# Fitting a minibinder to a Pedobacter sugar transporter

A loop phenylalanine stands out on this target, a sugar transporter from Pedobacter: two helices of the 94-residue starting minibinder meet around it. All structures and binding effects here are predictions, not measurements, and may be mistaken.

Target: MKTRLFLFLLLSSFFAHAQLLEPVKWSYLSKKINNNEAEVYIKASIAPGWHIYAMQFNEPPMSTSFRFTPSPSYALIGKVREPKSVAKYDKNFKKNLYFFEKEVIFTQKVKLLKGKGSVNGVLEFMACNDKSCLPAKEVSFQIPVSR

Starting binder: PPPSPAENAARAERRLEILERLALAVQKEMKAPPFQGILLYYIQKLAALAGAVDEAARRERERIVRAMLDFLDRYYRDGPGFERILSLIRALQD

Here is the predicted structure of the unmutated complex.
């Protein structure tokens, strides 16, 4: 156990050190639409030369995806929306993959069931440049909303 | 009878041993950066579950291993390191 755990921790530290490259920054905003509805915005700011993969037409966990934590304070209206992505043939997958550069905003409409709340969840994404990909990773978010 | 704490520790140790060898094989032999990113993500999740003994953890380990096998079958047949990587993933099922 100790020796094997130590070796795995060393690999995880090396892997975690590579993870200190953070080419994507996530930010969040909410906007009240009316007394009962709001939209939450989830923005990726993407470093030059890097890209992330669209939600549609790509494989998980490479594709961007969202998992919202159920709460009595809100309900989801419809699905997450993404803008039109760029397509490029990928030799590894032998098909077109769809991606975003520079920035992208994902949007989710919610019904507000209480006066105040938080739209919480986890997103999953993978970032690549021309030469390499970082491992896919999960990011937790907590987006305040109010009537 | 339910496995003893020593048996659970030995199973966790074996899982971590296999995961370490798998991670090295993926990093060293696989010639497909997006596939490396995907498999290393799954390996990280399995490492976090290596010592868990509850039924939910067992089912999640099985789900992740199946996802890795399905991914190889669809996208990485006969690439560099395929047979070694496949063998190591299968060893996680034992």
């Amino acid at each position: 156990m100790k020796t094997r755990l130590f070796l795995f921790l060393l690999l995880s530290s090396f892997f975690a050190h590579a993870q200190l490259l953070e080419p994507v920054k996530w930010s969040y905003l909410s906007k009240k639409i009316n007394n009962n509805e709001a939209e939450v915005y989830i923005k990726a700011s993407i470093a030059p030369g890097w890209h992330i993969y669209a939600m549609q037409f790509n494989e998980p966990p490479m594709s961007t995806s969202f998992r919202f934590t159920p709460s009595p304070s809100y309900a989801l209206i419809g699905k997450v929306r993404e803008p039109k992505s760029v397509a490029k043939y990928d030799k590894n997958f032998k098909k077109n993959l769809y991606f975003f550069e520079k920035e992208v905003i994902f949007t989710q409409k919610v019904k507000l069931l209480k006066g105040k709340g938080s739209v919480n969840g986890v997103l999953e994404f993978m970032a690549c440049n021309d030469k390499s990909c970082l491992p896919a990773k999960e990011v937790s978010f907590q987006i305040p909303v109010s009537r | 009878p339910p496995p003893s704490p020593a048996e659970n520790a030995a199973r966790a140790e074996r899982r971590l041993e296999i995961l370490e060898r798998l991670a090295l094989a993926v990093q060293k032999e696989m010639k497909a950066p997006p596939f490396q990113g995907i498999l290393l993500y799954y390996i990280q999740k399995l490492a976090a579950l290596a010592g868990a003994v509850d039924e939910a953890a067992r089912r999640e380990r099985e789900r992740i291993v199946r996802a890795m096998l399905d991914f190889l079958d669809r996208y990485y047949r006969d690439g560099p390191g395929f047979e070694r990587i496949l063998s190591l993933i299968r060893a996680l099922q034992d």

Each candidate mutates the parent, the best binder so far.

## Candidate 1

Binder P34, in helix 2, touches target N92, F93 and C133. What does P34->H do?

Result: The ranking is about level, and P34 stays. Histidine hydrogen-bonds to target Y53 and reaches M62 and M126 but leaves N92, perhaps an even trade.

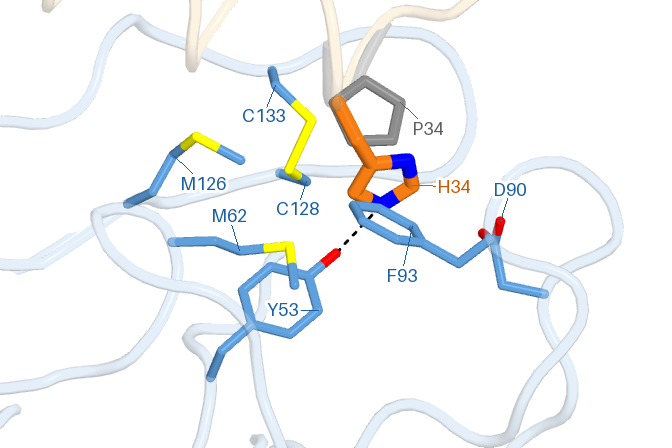
P34->H near target Y53, M62 and F93, with the old side chain gray, the new orange and target residues blue. Here and below, any dashes link polar atoms that lie close in one sampled model; the text goes by what most predictions agree on, which may be fewer bonds.

## Candidate 2

Binder F35, in helix 2, lies against target N92 and F93. How does F35->L fare?

Result: Predicted binding is essentially unchanged, so the parent stands. Leucine retains target F93 while other contacts lapse, suggesting that the ring is dispensable.

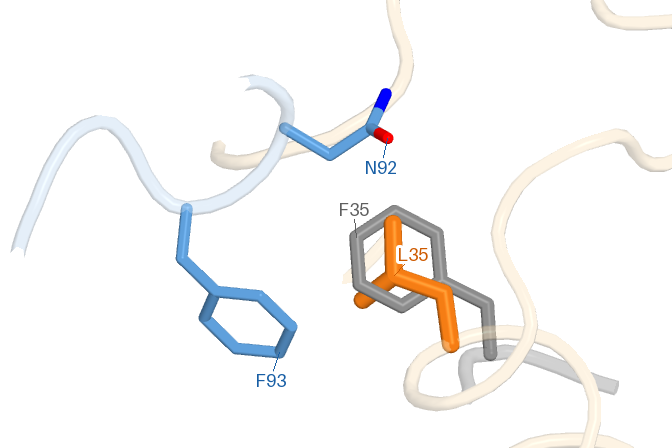
F35->L beside target N92 and F93.

## Candidate 3

Binder G37, in helix 2, shares a backbone hydrogen bond with target A136. What follows from G37->A?

Result: Predicted binding is stronger, making this the parent. Alanine meets target M126 and C133. Its methyl probably fills a small space and steadies the helix, outweighing lost hydrogen bonds to target A136 and E138.

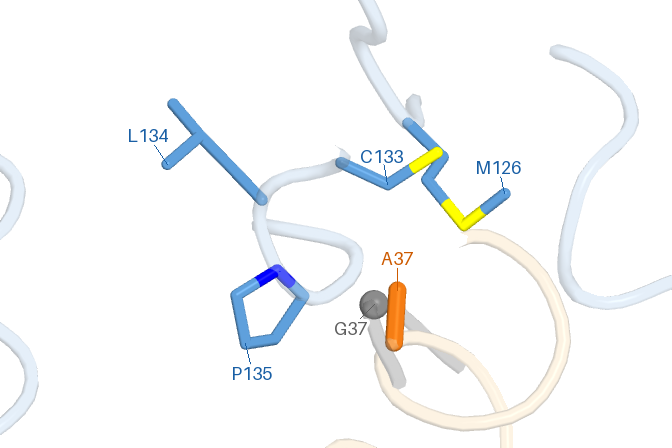
G37->A among target M126, C133, L134 and P135.

## Candidate 4

Binder E20, in helix 1, rests against target R4. Does E20->Y matter?

Result: The rank hardly moves, and E20 remains. Tyrosine finds target L10 and L11, a hydrophobic gain possibly offset by binder E13 losing its salt bridge to target R4.

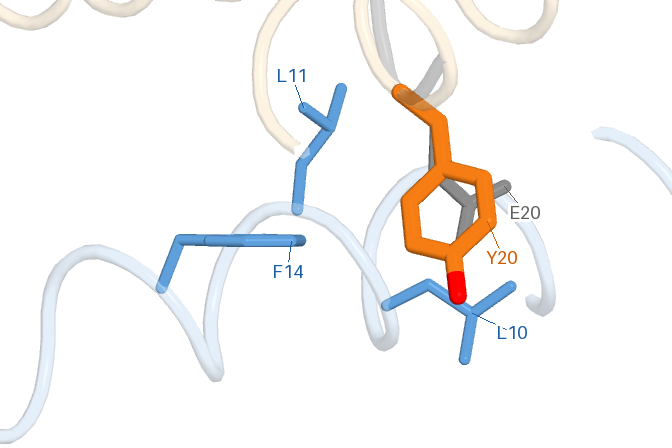
E20->Y near target L10, L11 and F14, with the old binder superimposed on the new pose.

## Candidate 5

Binder I38, in helix 2, nestles against target P61 and M126. What happens with I38->L?

Result: The candidate ranks far lower and is dropped. Leucine touches the same residues, so contacts do not explain the loss; isoleucine's branching may fit better.

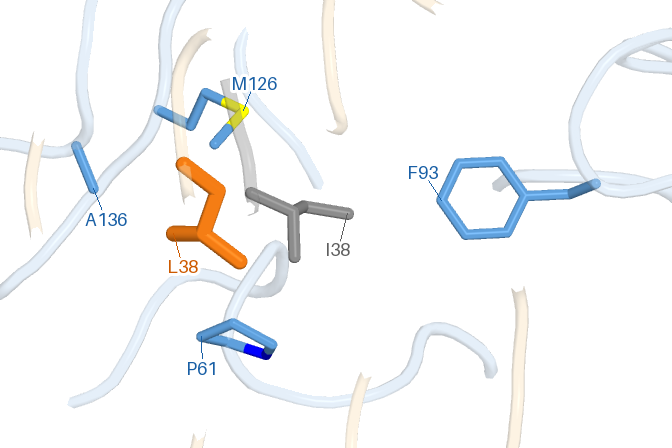
I38->L beside target P61, F93 and M126.

## Candidate 6

Binder N8, in helix 1, has no lasting target contact, while P34 touches target F93 and C133. How does N8->Q + P34->H compare?

Result: The pair is predicted to stabilize the complex and is carried forward. H34 hydrogen-bonds to target D90 and contacts M62, N92 and F93; binder Q8 finds no steady partner. The new bond may help, but histidine alone was neutral in the starting binder, so neither mutation earns sole credit.

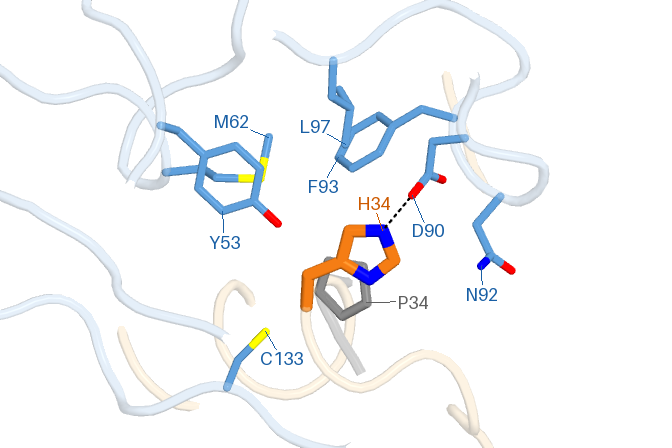
P34->H among target M62, D90, N92 and F93.

## Candidate 7

Binder A37 touches target M126, and binder I38 meets target P61, M62 and M126. What does A37->G + I38->V bring?

Result: Predicted binding is much weaker, and the parent stays. The binder shifts, glycine only grazes the target, and valine retains just target P61. Trimming both side chains probably leaves this hydrophobic patch underfilled.

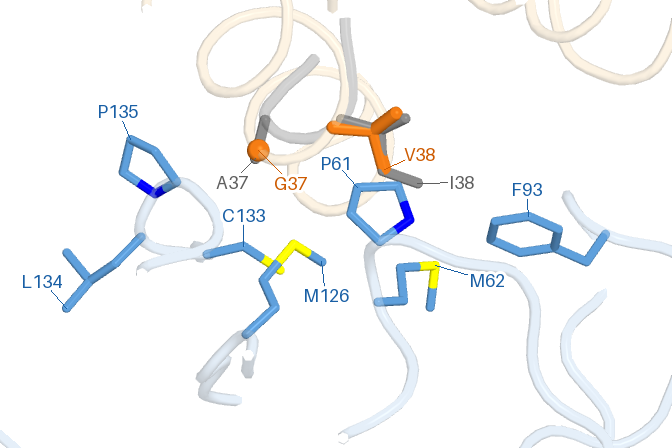
A37->G + I38->V near target P61, M62 and M126.

## Candidate 8

Binder A48, in helix 2, makes no consistent target contact. What is the effect of A48->K?

Result: It ranks lower and is discarded. Lysine also lacks a steady partner, and small contact changes elsewhere offer no clear explanation.

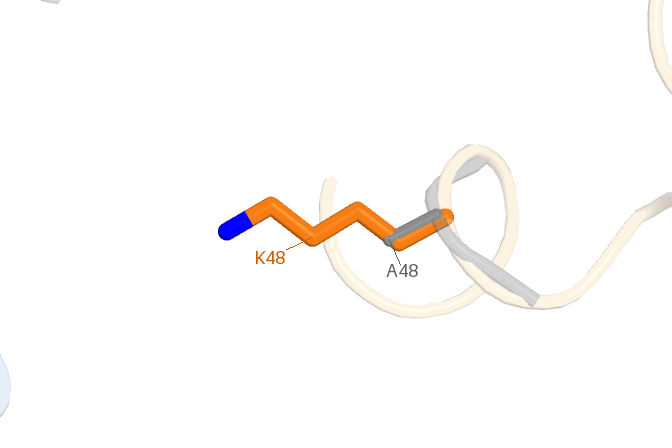
A48->K, with no target residue near enough to draw.

## Candidate 9

Binder E17, in helix 1, touches target T3; binder R74, in helix 3, forms a salt bridge with target E59. Where does E17->H + R74->Y rank?

Result: Far lower, so neither is kept. Histidine hydrogen-bonds to target T3, but tyrosine loses hold of E59. The missing charge pair is a plausible cause, though neither mutation is tested alone.

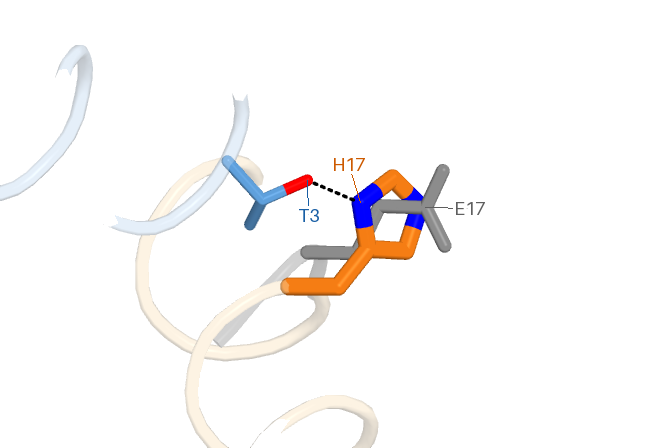
E17->H beside target T3.

## Candidate 10

Binder A52 sits in a loop without a regular target partner. Does A52->G change anything?

Result: Predicted binding is weaker, and alanine stays. Glycine makes no lasting contact either; added loop flexibility may be the cost.

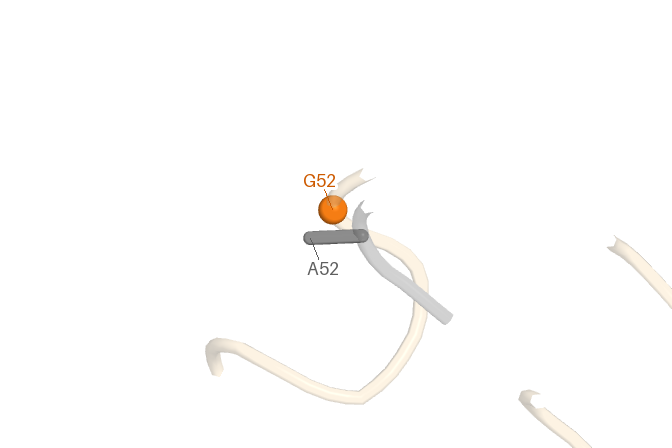
A52->G, with no target residue within drawing range.

## Candidate 11

Binder E13, in helix 1, hydrogen-bonds to the backbone of target M1. What comes of E13->H?

Result: The candidate roughly ties with the parent, which stays. Histidine has no steady contact, suggesting that the bond contributes little.

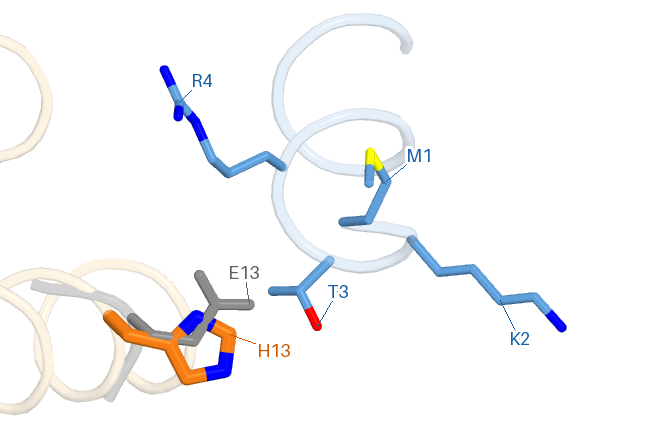
E13->H near target M1, K2, T3 and R4.

## Candidate 12

Binder I38 contacts target P61, M62 and M126. Binder Y75, in helix 3, touches target F93 and hydrogen-bonds to E59 and K95. How does I38->K + Y75->S fare?

Result: The pair is predicted to destabilize the complex greatly and is set aside. The binder cannot be placed reliably, so its contacts are unknown. Lysine may bring charge into a hydrophobic patch, and serine may be too short to replace tyrosine.

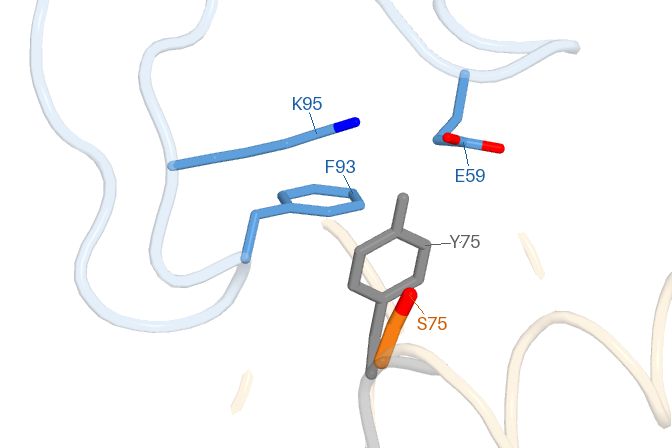
Y75->S near target E59, F93 and K95, with the variant overlaid on the parent's pose.

## Candidate 13

Binder P33, in helix 2, touches target K131 and S132, while binder Y75 engages target E59, F93 and K95. What does P33->T + Y75->R do?

Result: Much weaker predicted binding leaves the parent in place. Threonine keeps only target S132. Arginine forms a salt bridge with target E59 and a hydrogen bond to F93's backbone, but lies near positively charged K95. Repulsion, loss of proline's rigidity or both may be responsible.

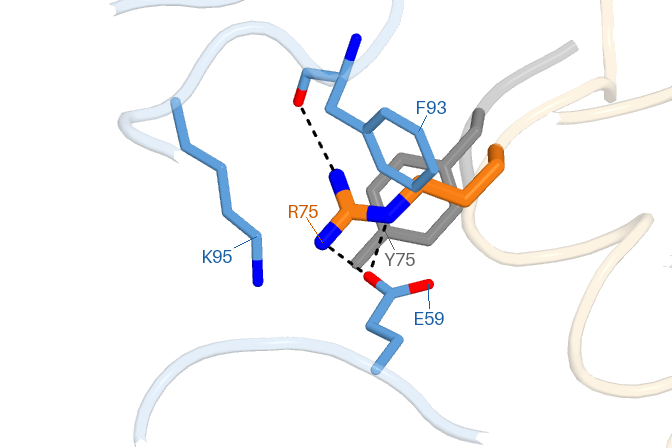
Y75->R beside target E59, F93 and K95.

## Candidate 14

In helix 2, binder I38 meets target P61, M62 and M126, and binder L40 meets target F14. What about I38->A + L40->V?

Result: This pair ranks far lower and is not retained. Valine touches target F14 and P135, while alanine reaches only P61. Lost methionine contacts may matter, as in candidate 7, though valine's share is unknown.

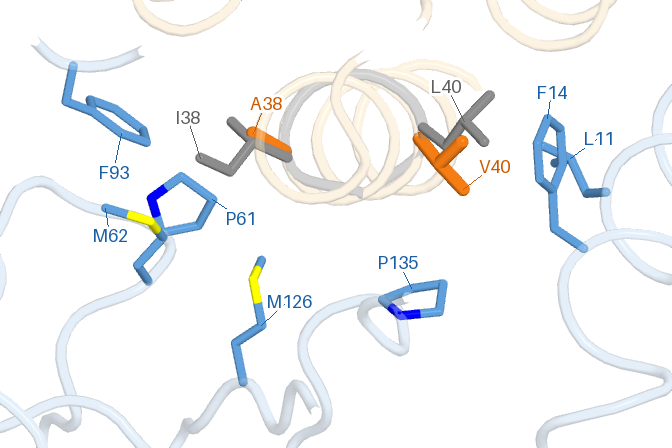
I38->A + L40->V near target F14, P61, M126 and P135.

## Candidate 15

Binder E20 now lies against target T3, F6 and L7; binder Q36, in helix 2, brushes target F14. How does E20->Y + Q36->R compare?

Result: It ranks higher and becomes the parent. Tyrosine contacts target L10 and F14, while arginine has no stable partner. A ring plausibly suits that hydrophobic helix, but tyrosine alone was neutral earlier, so the gain may depend on arginine or the changed parent.

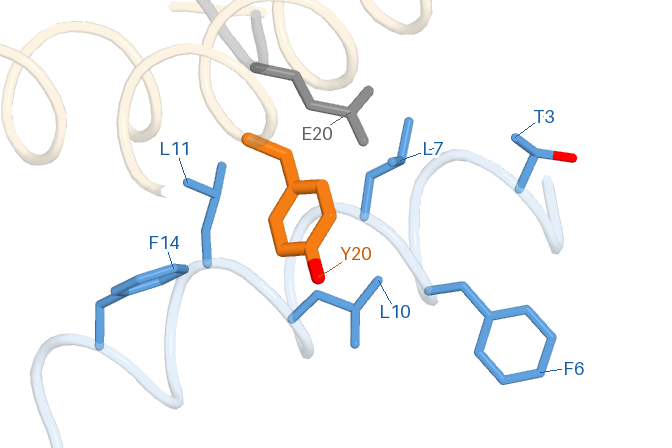
E20->Y beside target L7, L10 and F14.

## What the target wants

Candidate 15 is the best overall, carrying N8->Q + E20->Y + P34->H + Q36->R + G37->A. It ranks far higher than the start, with a confidently predicted interface.

Final binder: PPPSPAEQAARAERRLEILYRLALAVQKEMKAPHFRAILLYYIQKLAALAGAVDEAARRERERIVRAMLDFLDRYYRDGPGFERILSLIRALQD

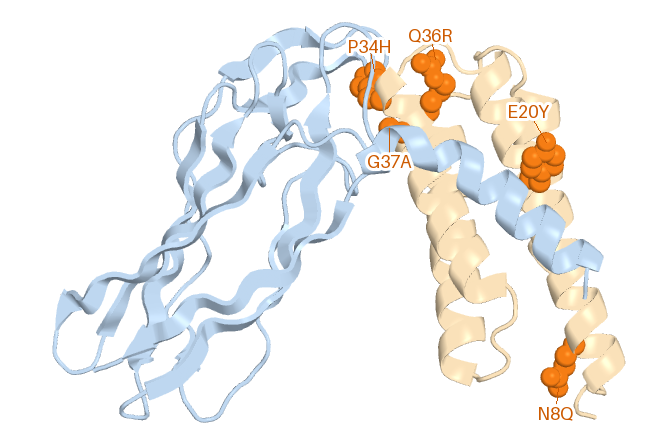
The final complex, with the target pale blue, the binder pale orange and mutated side chains as orange spheres.

The predictions favor a close hydrophobic fit around target P61 and M126, with alanine at binder position 37 and isoleucine at 38. They also appear to favor binder R74 opposite target E59, and binder Y75 spanning target E59, F93 and K95, though this evidence comes from paired mutations.

Binder H34, bonding to target D90, and binder Y20, against the target's hydrophobic helix, are favored only in combinations. Binder Y41 and K45 supply untested polar contacts to target E124 and E138, respectively.

The predictions argue against reshaping, shrinking or charging binder position 38, giving up R74 or Y75, and introducing K48 or G52, even though those last positions lack steady target contacts.